Nanobody mutations against a Shinella RelE/ParE family toxin

The target is a type II toxin-antitoxin system RelE/ParE family toxin from Shinella.

Target sequence: MGAFRFTESAETDVDTVISYTMATWGDAQADAYIGGLFHILELISENPSLGRARSELAEGLHSFPYREHLIFYLIHDDAILVVRVLAAKQGLKSSFFKR

Starting nanobody, numbered sequentially along the chain: QVQLQESGGGLVQAGGSLRLSCAASGNLKNLHVMGWYRQAPGKERELVASILYRAYTYYADSVKGRFTISRDNAKNTVYLQMNSLKPEDTAVYYCAAMRLSDGRFAGLPPEDVDYWGQGTQVTVSS

The two are predicted to dock like this:
């Protein structure tokens, strides 16, 4: 069974996603969006190689798309560590992924 | 800081239903995960159901299809609807709350829970 954990930065990112989806789509759609996000995280944790390697941004980093966001994670023991959840249109810098 | 207050426990016949409530108060910032644990006499405390935000739920295999967890964020209250109750569901039921970053959503061990309620007794007679 896979597991996923969050950095403090990723936790803040999830709060931002919640606020954005509520403001844009309303409560019911925000619930569905967030529920789907965590379902995807469970699937990634069961097969972490599903994500795209992003070595250009940070060593060992992977990304996986979910709707309007990208999930960034590291593979850690028998789990994934979610380091960021960023808007798909956002410009990316290596500094976003410091531990 | 955070107080969790359970209610709704009691004595019920097998096949009956109960609804547990847990009202949260205090500094609730970042407490995204809430859940229900139970502890039968002589047994270890075990996770029954948990809910992340309002949408992503987990259930122990022993209660799937019979129990439903839900959450009202406006009232800061989590509920456990327990249907088709069996004598083996008899236990003290504890409300729990935790930060997202403090552990896994499904399968969180009791030692990783941030806040506990006082517990409410559920007794199912045959």

All structures and binding effects here are computed rather than measured, and may be mistaken.

1. Problem: What does L52G+R54T do in the binder's CDR2? Solution: The mutant scores below the starting sequence, which remains the parent. L52 rests against target F38, while R54 touches target D27 and forms a salt bridge with D31. Glycine has no side chain and threonine has no charge, so both interactions are probably lost, though the mutant cannot be placed reliably on the target.

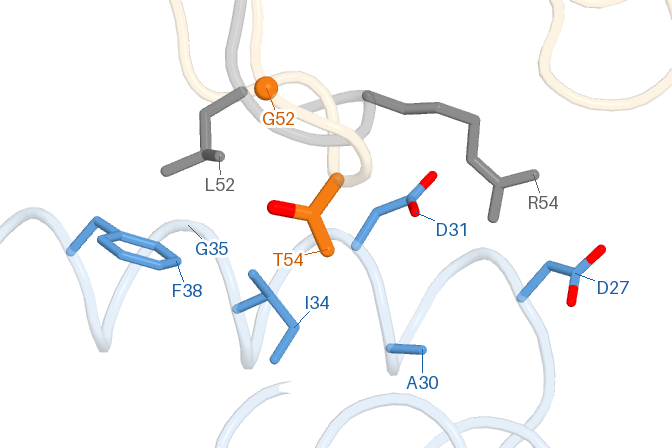
L52G+R54T laid onto the parent's pose near target D27, D31 and F38, with old side chains gray, new ones orange and target residues blue. Here and below, any dashes link polar atoms that lie close in one sampled model; only those that persist from model to model count as bonds in the text.

2. Problem: How does R104Y+F105N fare in CDR3? Solution: Predicted affinity increases, and the mutant becomes the parent sequence. R104 leaned on target A3, whereas Y104 lies against target F4 and hydrogen bonds to it backbone to backbone. F105 had no stable contact, and N105 only grazes target G2 and A3. Pairing with the target's strand may outweigh the loss of binder L100's backbone hydrogen bond to target E11.

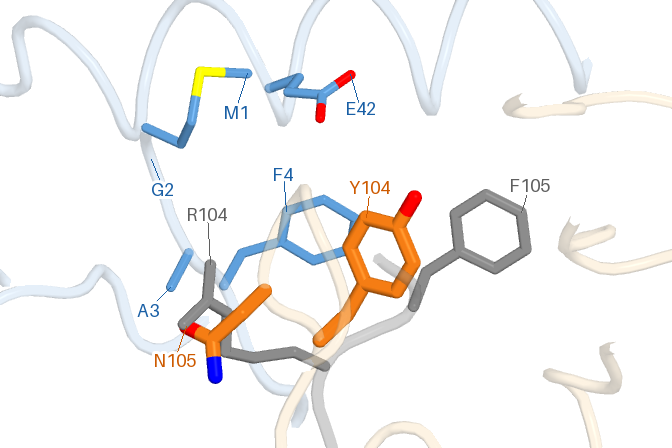
R104Y+F105N beside target G2, A3 and F4.

3. Problem: What about G103D, one step back along CDR3? Solution: It ranks worse and is dropped. G103 just brushes target F4 and R5. An aspartate might seem a natural partner for that arginine, but the mutant has no dependable pose, so contacts cannot explain the result.

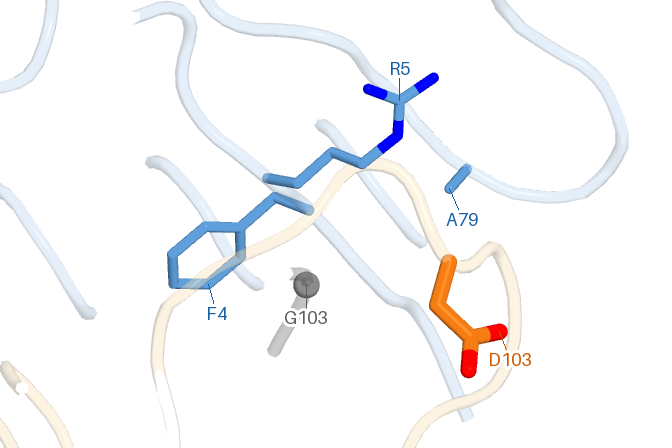
G103D laid onto the parent's pose near target F4 and R5.

4. Problem: What follows from L52V+N105G, in CDR2 and CDR3? Solution: This mutant scores above the parent sequence and replaces it. L52 reached target F4 and F38, and the shorter V52 keeps only F38. G105 skims target G2, much as the asparagine did. The gains appear elsewhere: binder R99 forms salt bridges with target E8 and E11, and L100 recovers its backbone bond to E11. Smaller residues may let CDR3 settle against this acidic helix.

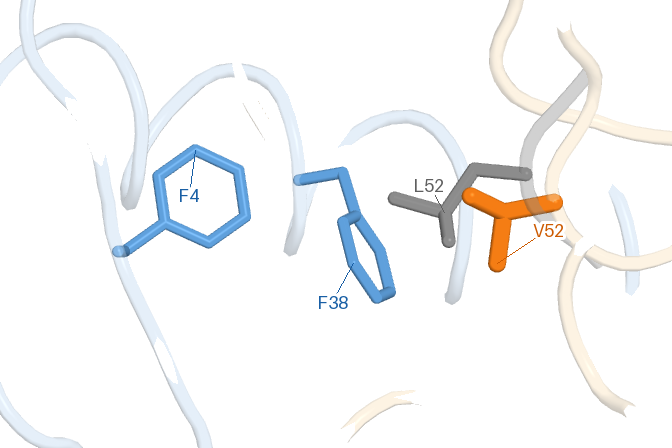
L52V next to target F4 and F38.

5. Problem: Does L28I, in CDR1, make a difference? Solution: Predicted affinity increases, so I28 is carried forward. Neither residue holds a steady contact with the target, and the interface offers no explanation.

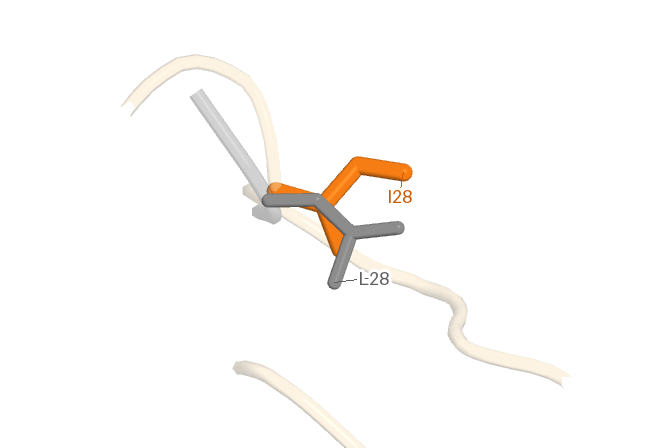
L28I, with no target residue near enough to draw.

6. Problem: How does Y53A+Y58I+L100E compare? Solution: It ranks far worse and is discarded. In the parent, Y53 lies against target I18, D31 and I34, while Y58 makes no lasting contact. L100 nestles among target F6, E11, V14 and F38. No reliable pose emerges for the mutant, but alanine removes a ring from a hydrophobic surface, and glutamate brings charge to a greasy patch beside another acid. Either could be costly.

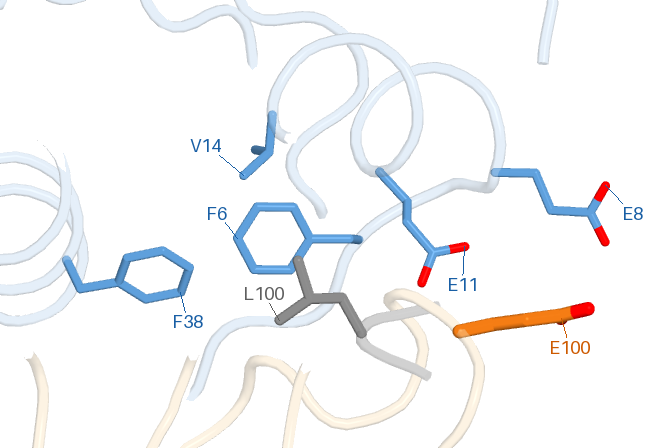
L100E laid onto the parent's pose among target F6, E11, V14 and F38.

7. Problem: What happens with Y53F+Y56L in CDR2? Solution: Predicted affinity decreases sharply, and the parent sequence stays. F53 keeps target I18 and I34 but loses D31. L56 still touches target F38, yet cannot make the tyrosine's hydrogen bond to target E42. Binder S101 also leaves target E8. Both mutations remove a hydroxyl, which suggests that hydrophobic contact alone is not enough here.

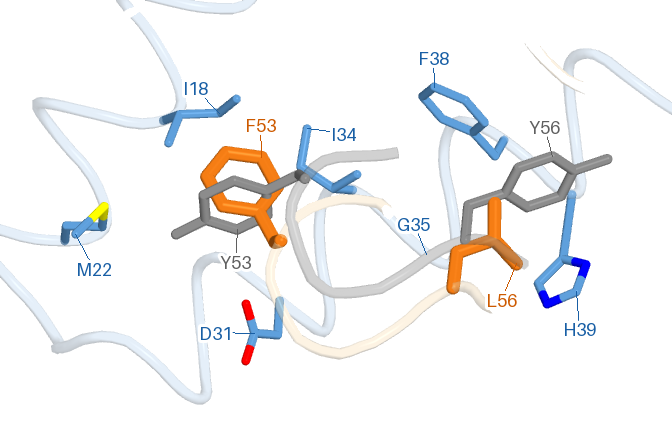
Y53F+Y56L near target I18, D31, I34 and F38.

8. Problem: And Y56D+Y58S, in the same loop? Solution: The mutant scores far below the parent and is set aside. D56 still meets target F38, but puts a negative charge near target E42, where tyrosine offered a hydrogen bond. Position 58 has no steady contact either way, so repulsion and the lost bond at 56 are the likelier causes.

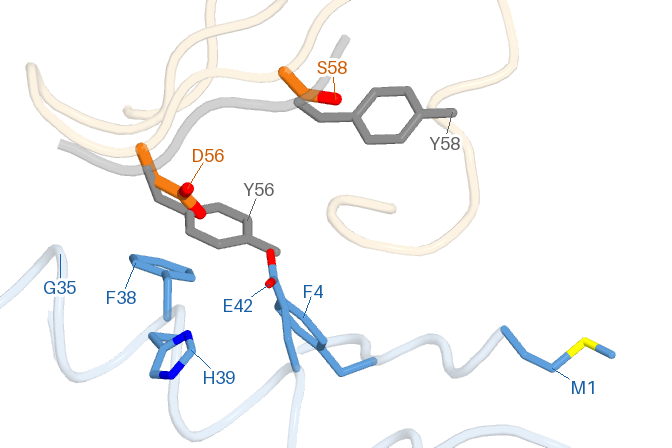
Y56D+Y58S with target F38, H39 and E42.

9. Problem: What is the effect of A55V+G105N+G107I? Solution: It ranks better and becomes the parent sequence. A55 touched only target D31, while the larger V55 also covers I34 and G35 on that helix. G105 hardly met the target, but N105 sits against F4 and pairs with its backbone. Position 107 stays out of contact. Binder Y104 gains target R5, and R54 stops packing against D31. Fuller helix coverage and strand pairing are both plausible contributors.

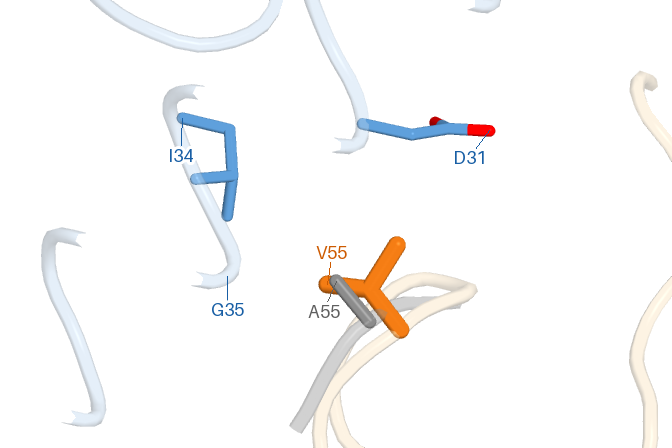
A55V against target D31, I34 and G35.

10. Problem: How does CDR2 respond to R54N+V55Y+Y56I? Solution: Predicted affinity decreases, so the parent is kept. N54 swaps the salt bridge with target D31 for a hydrogen bond to its backbone. Y55 leaves valine's site and takes over Y56's contacts with target F38, H39 and E42, hydrogen bond included, while I56 loses its hold. In CDR1, binder L31 gains target E11, V14 and D15, but H32 loses D15. The shifted arrangement apparently fails to repay what it gives up.

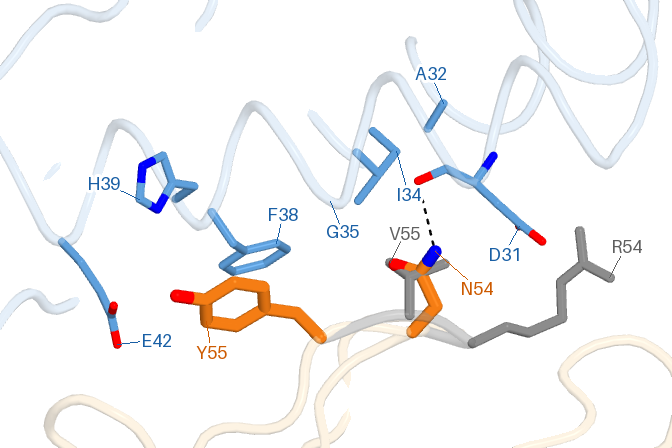
R54N and V55Y along target D31, F38, H39 and E42.

11. Problem: Where does Y53M+Y56K land? Solution: Far below the parent sequence, which stands. M53 preserves the contacts with target I18 and I34. K56 forms a salt bridge with target E42 but gives up the ring's contacts with F4, F38 and H39. Binder V55 loses target G35 and L100 loses V14, although H32 and S101 gain hydrogen bonds to target E11. The new polar links seem a poor trade for the lost packing.

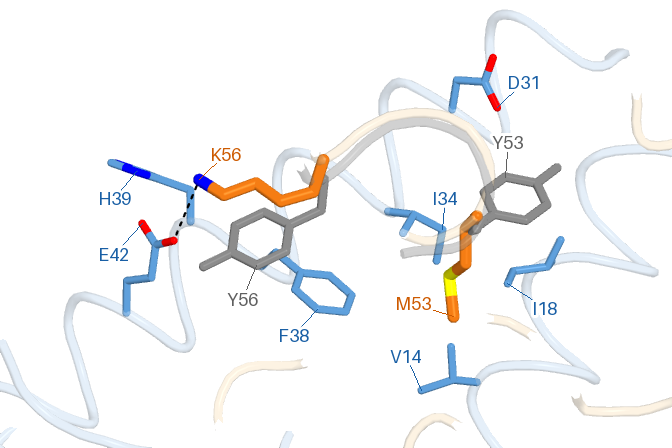
Y53M+Y56K near target I18, I34, F38 and E42.

12. Problem: What does Y104V+A106G do in CDR3? Solution: The mutant ranks better and is adopted. V104 touches target A3 and R5 just as tyrosine did, so the ring appears unnecessary. Position 106 has no stable contact before or after. Binder R99 picks up target E8, and the S101 backbone hydrogen bonds to target E11, perhaps because the trimmed loop fits the helix more closely.

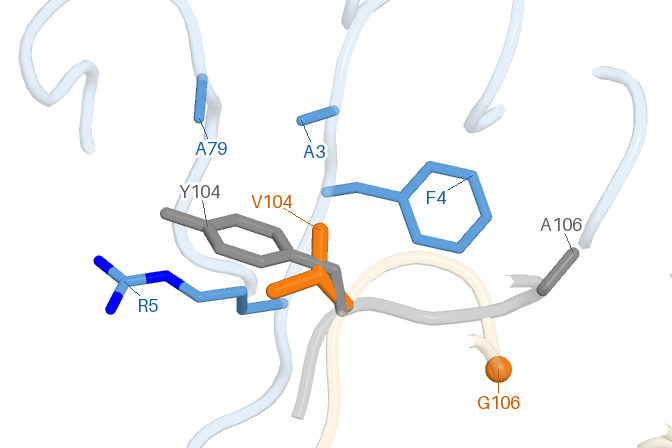
Y104V+A106G beside target A3, F4 and R5.

13. Problem: Does N30G+G103A, in CDR1 and CDR3, change the ranking? Solution: It scores about level with the parent, which is retained. Both positions are peripheral before and after, with 30 grazing target E11 and 103 grazing target R5. Binder R54 gains a salt bridge to target D27, while the new R99 and S101 contacts disappear and V104 loses target A3. These shifts may simply cancel.

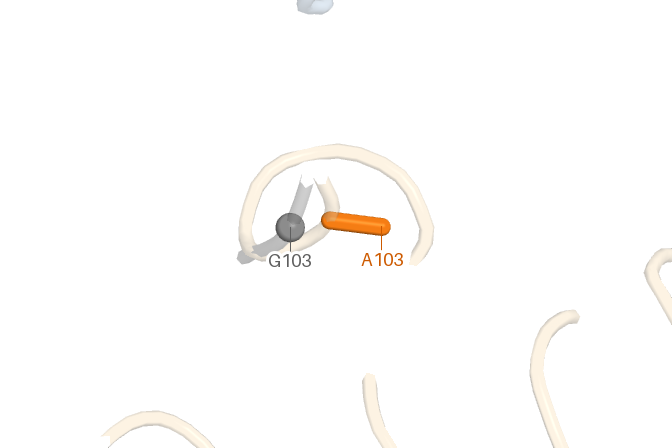
G103A, with no target residue within drawing range.

14. Problem: What comes of Y58N+M98G, in CDR2 and CDR3? Solution: Predicted affinity increases, making this the parent sequence. Neither position holds a steady target contact, so the effect is probably indirect. Binder Y53 moves from target M22 and D31 to V14 and hydrogen bonds to D15. H32 gains target E11, while L100 loses V14. Removing bulk may allow the tyrosine to use both its ring and its hydroxyl.

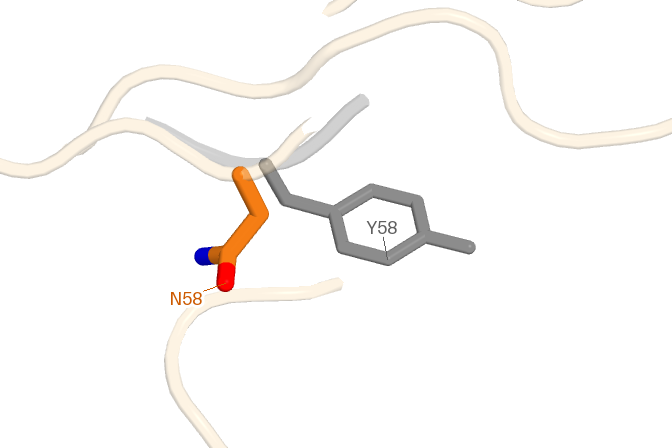
Y58N, with no target residue close enough to show.

15. Problem: How does R99T+L100H perform in CDR3? Solution: It ranks far worse and is not kept. T99 only grazes target E11, with which arginine formed a salt bridge. H100 touches E11 but loses leucine's backbone bond to it, along with target F6 and F38. Binder H32, S101 and N105 also shed contacts, though R54 gains a salt bridge to target D27. Losing charge pairing and hydrophobic packing together probably accounts for the drop.

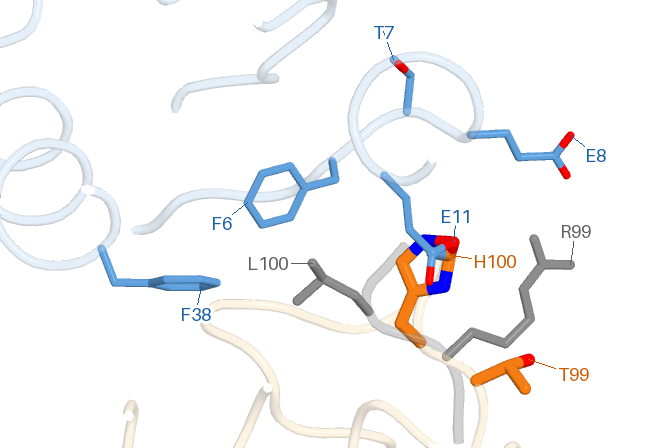
R99T+L100H near target F6, E8, E11 and F38.

16. Problem: What about R99H+N105I in that loop? Solution: The mutant scores below the parent sequence, which carries on. Histidine, shorter and mostly neutral, loses the salt bridge to target E11. I105 keeps the backbone pairing with target F4 and reaches F6, but lacks asparagine's additional hydrogen bonds to the G2 and F4 backbone. Binder H32 loses packing on target E11 and D15, while Y53 shifts from V14 toward D31. The missing polar links are a likely cost.

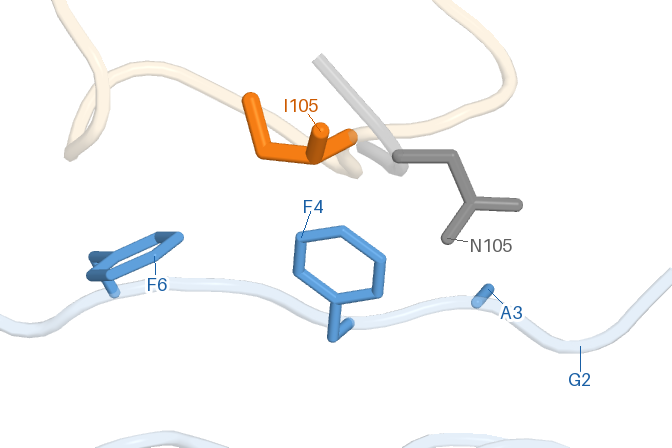
N105I beside target G2, A3, F4 and F6.

17. Problem: What results from Y53W+L100E? Solution: Predicted affinity decreases, and the parent is unchanged. W53 spreads over target E11, V14, I18, I34 and F38 but loses the hydrogen bond to D15. E100 keeps target F6 and the backbone bond to E11, yet loses F38. Binder R99's salt bridge to E11 also goes, possibly disturbed by the added acid. New contacts from R54 to target D27 and from S101 to T7 do not appear to compensate.

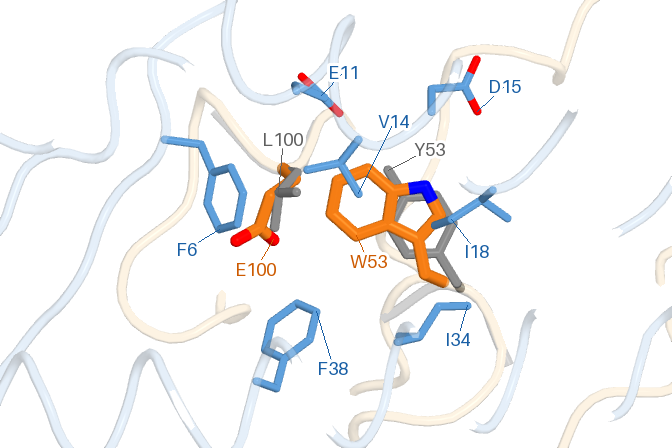
Y53W+L100E among target F6, E11, V14, D15, I18 and F38.

18. Problem: How does V55K+N105V rank? Solution: Far worse than the parent sequence, so it is left behind. K55 touches target D31 and I34 but loses G35, and makes no salt bridge despite the nearby acid. V105 retains backbone pairing with target F4 without asparagine's extra hydrogen bonds. Binder Y53 also loses its bond to target D15, and Y56 leaves F4. Either mutation could be responsible.

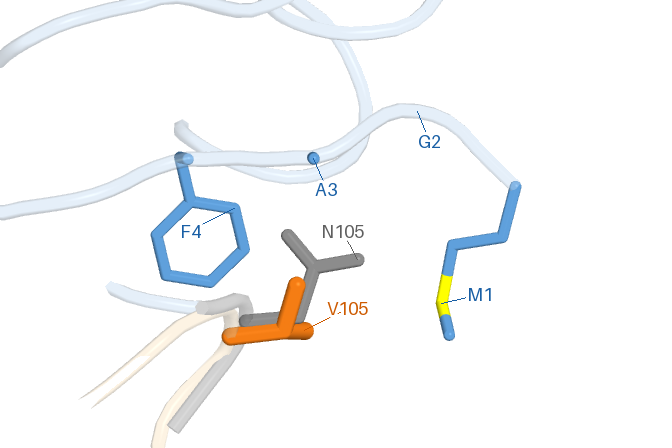
N105V next to target G2, A3 and F4.

19. Problem: What is the outcome of Y56K+V104I+N105W? Solution: The mutant scores far below the parent and is dropped. K56 touches target F38 and forms a salt bridge with E42, but loses F4. I104 meets target R5 as valine did. W105 keeps the backbone pairing with target F4 and a hydrogen bond to G2, but loses the additional bond to F4. These modest changes only partly explain so large a fall, though every mutant lacking Y56 has ranked worse.

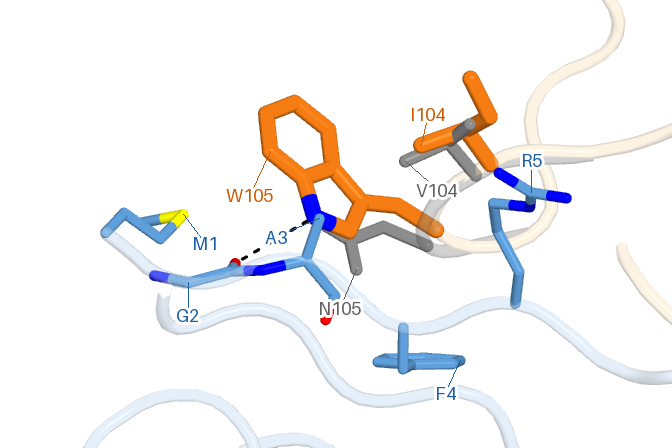
V104I+N105W beside target G2, A3, F4 and R5.

The best design is mutant 14, with predicted affinity far above the start and a confidently modelled interface. It carries L28I+L52V+A55V+Y58N+M98G+R104V+F105N+A106G+G107I.

Its sequence: QVQLQESGGGLVQAGGSLRLSCAASGNIKNLHVMGWYRQAPGKERELVASIVYRVYTNYADSVKGRFTISRDNAKNTVYLQMNSLKPEDTAVYYCAAGRLSDGVNGILPPEDVDYWGQGTQVTVSS

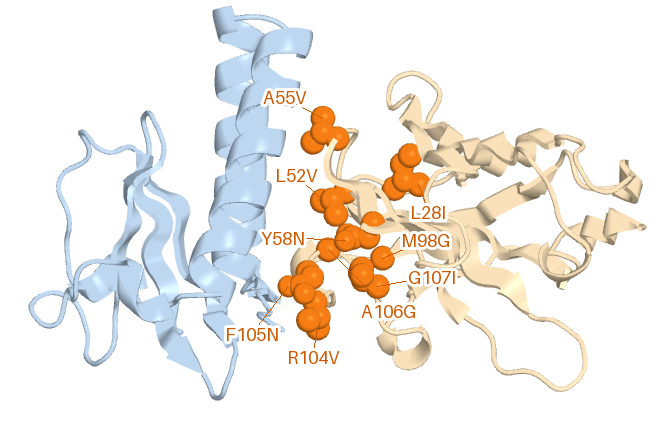
The final complex, with the target pale blue, the binder pale orange and side chains that differ from the start as orange spheres.

What does this target want from a binder? Most mutations came in groups, so individual preferences are inferences. The predictions favor hydrophobic cover for the target's helical face: binder V52 and L100 on F38, L100 also on F6, and a compact V55 on I34 and G35. They favor tyrosines at binder 53 and 56, whose rings lie on hydrophobic surface while their hydroxyls can reach target D15 and E42.

The target's acids are best met by binder R99 and S101 at E11, H32 at D15 and R54 at D31. Along the target's N-terminal strand, the predictions favor valine at binder 104 against R5 and asparagine at 105, bonded to the backbone of G2 and F4. They disfavor acids at binder 56, 100 and 103, lysine at 55 or 56, hydrophobic replacements for N105, and giving up either interface tyrosine, either arginine or L100.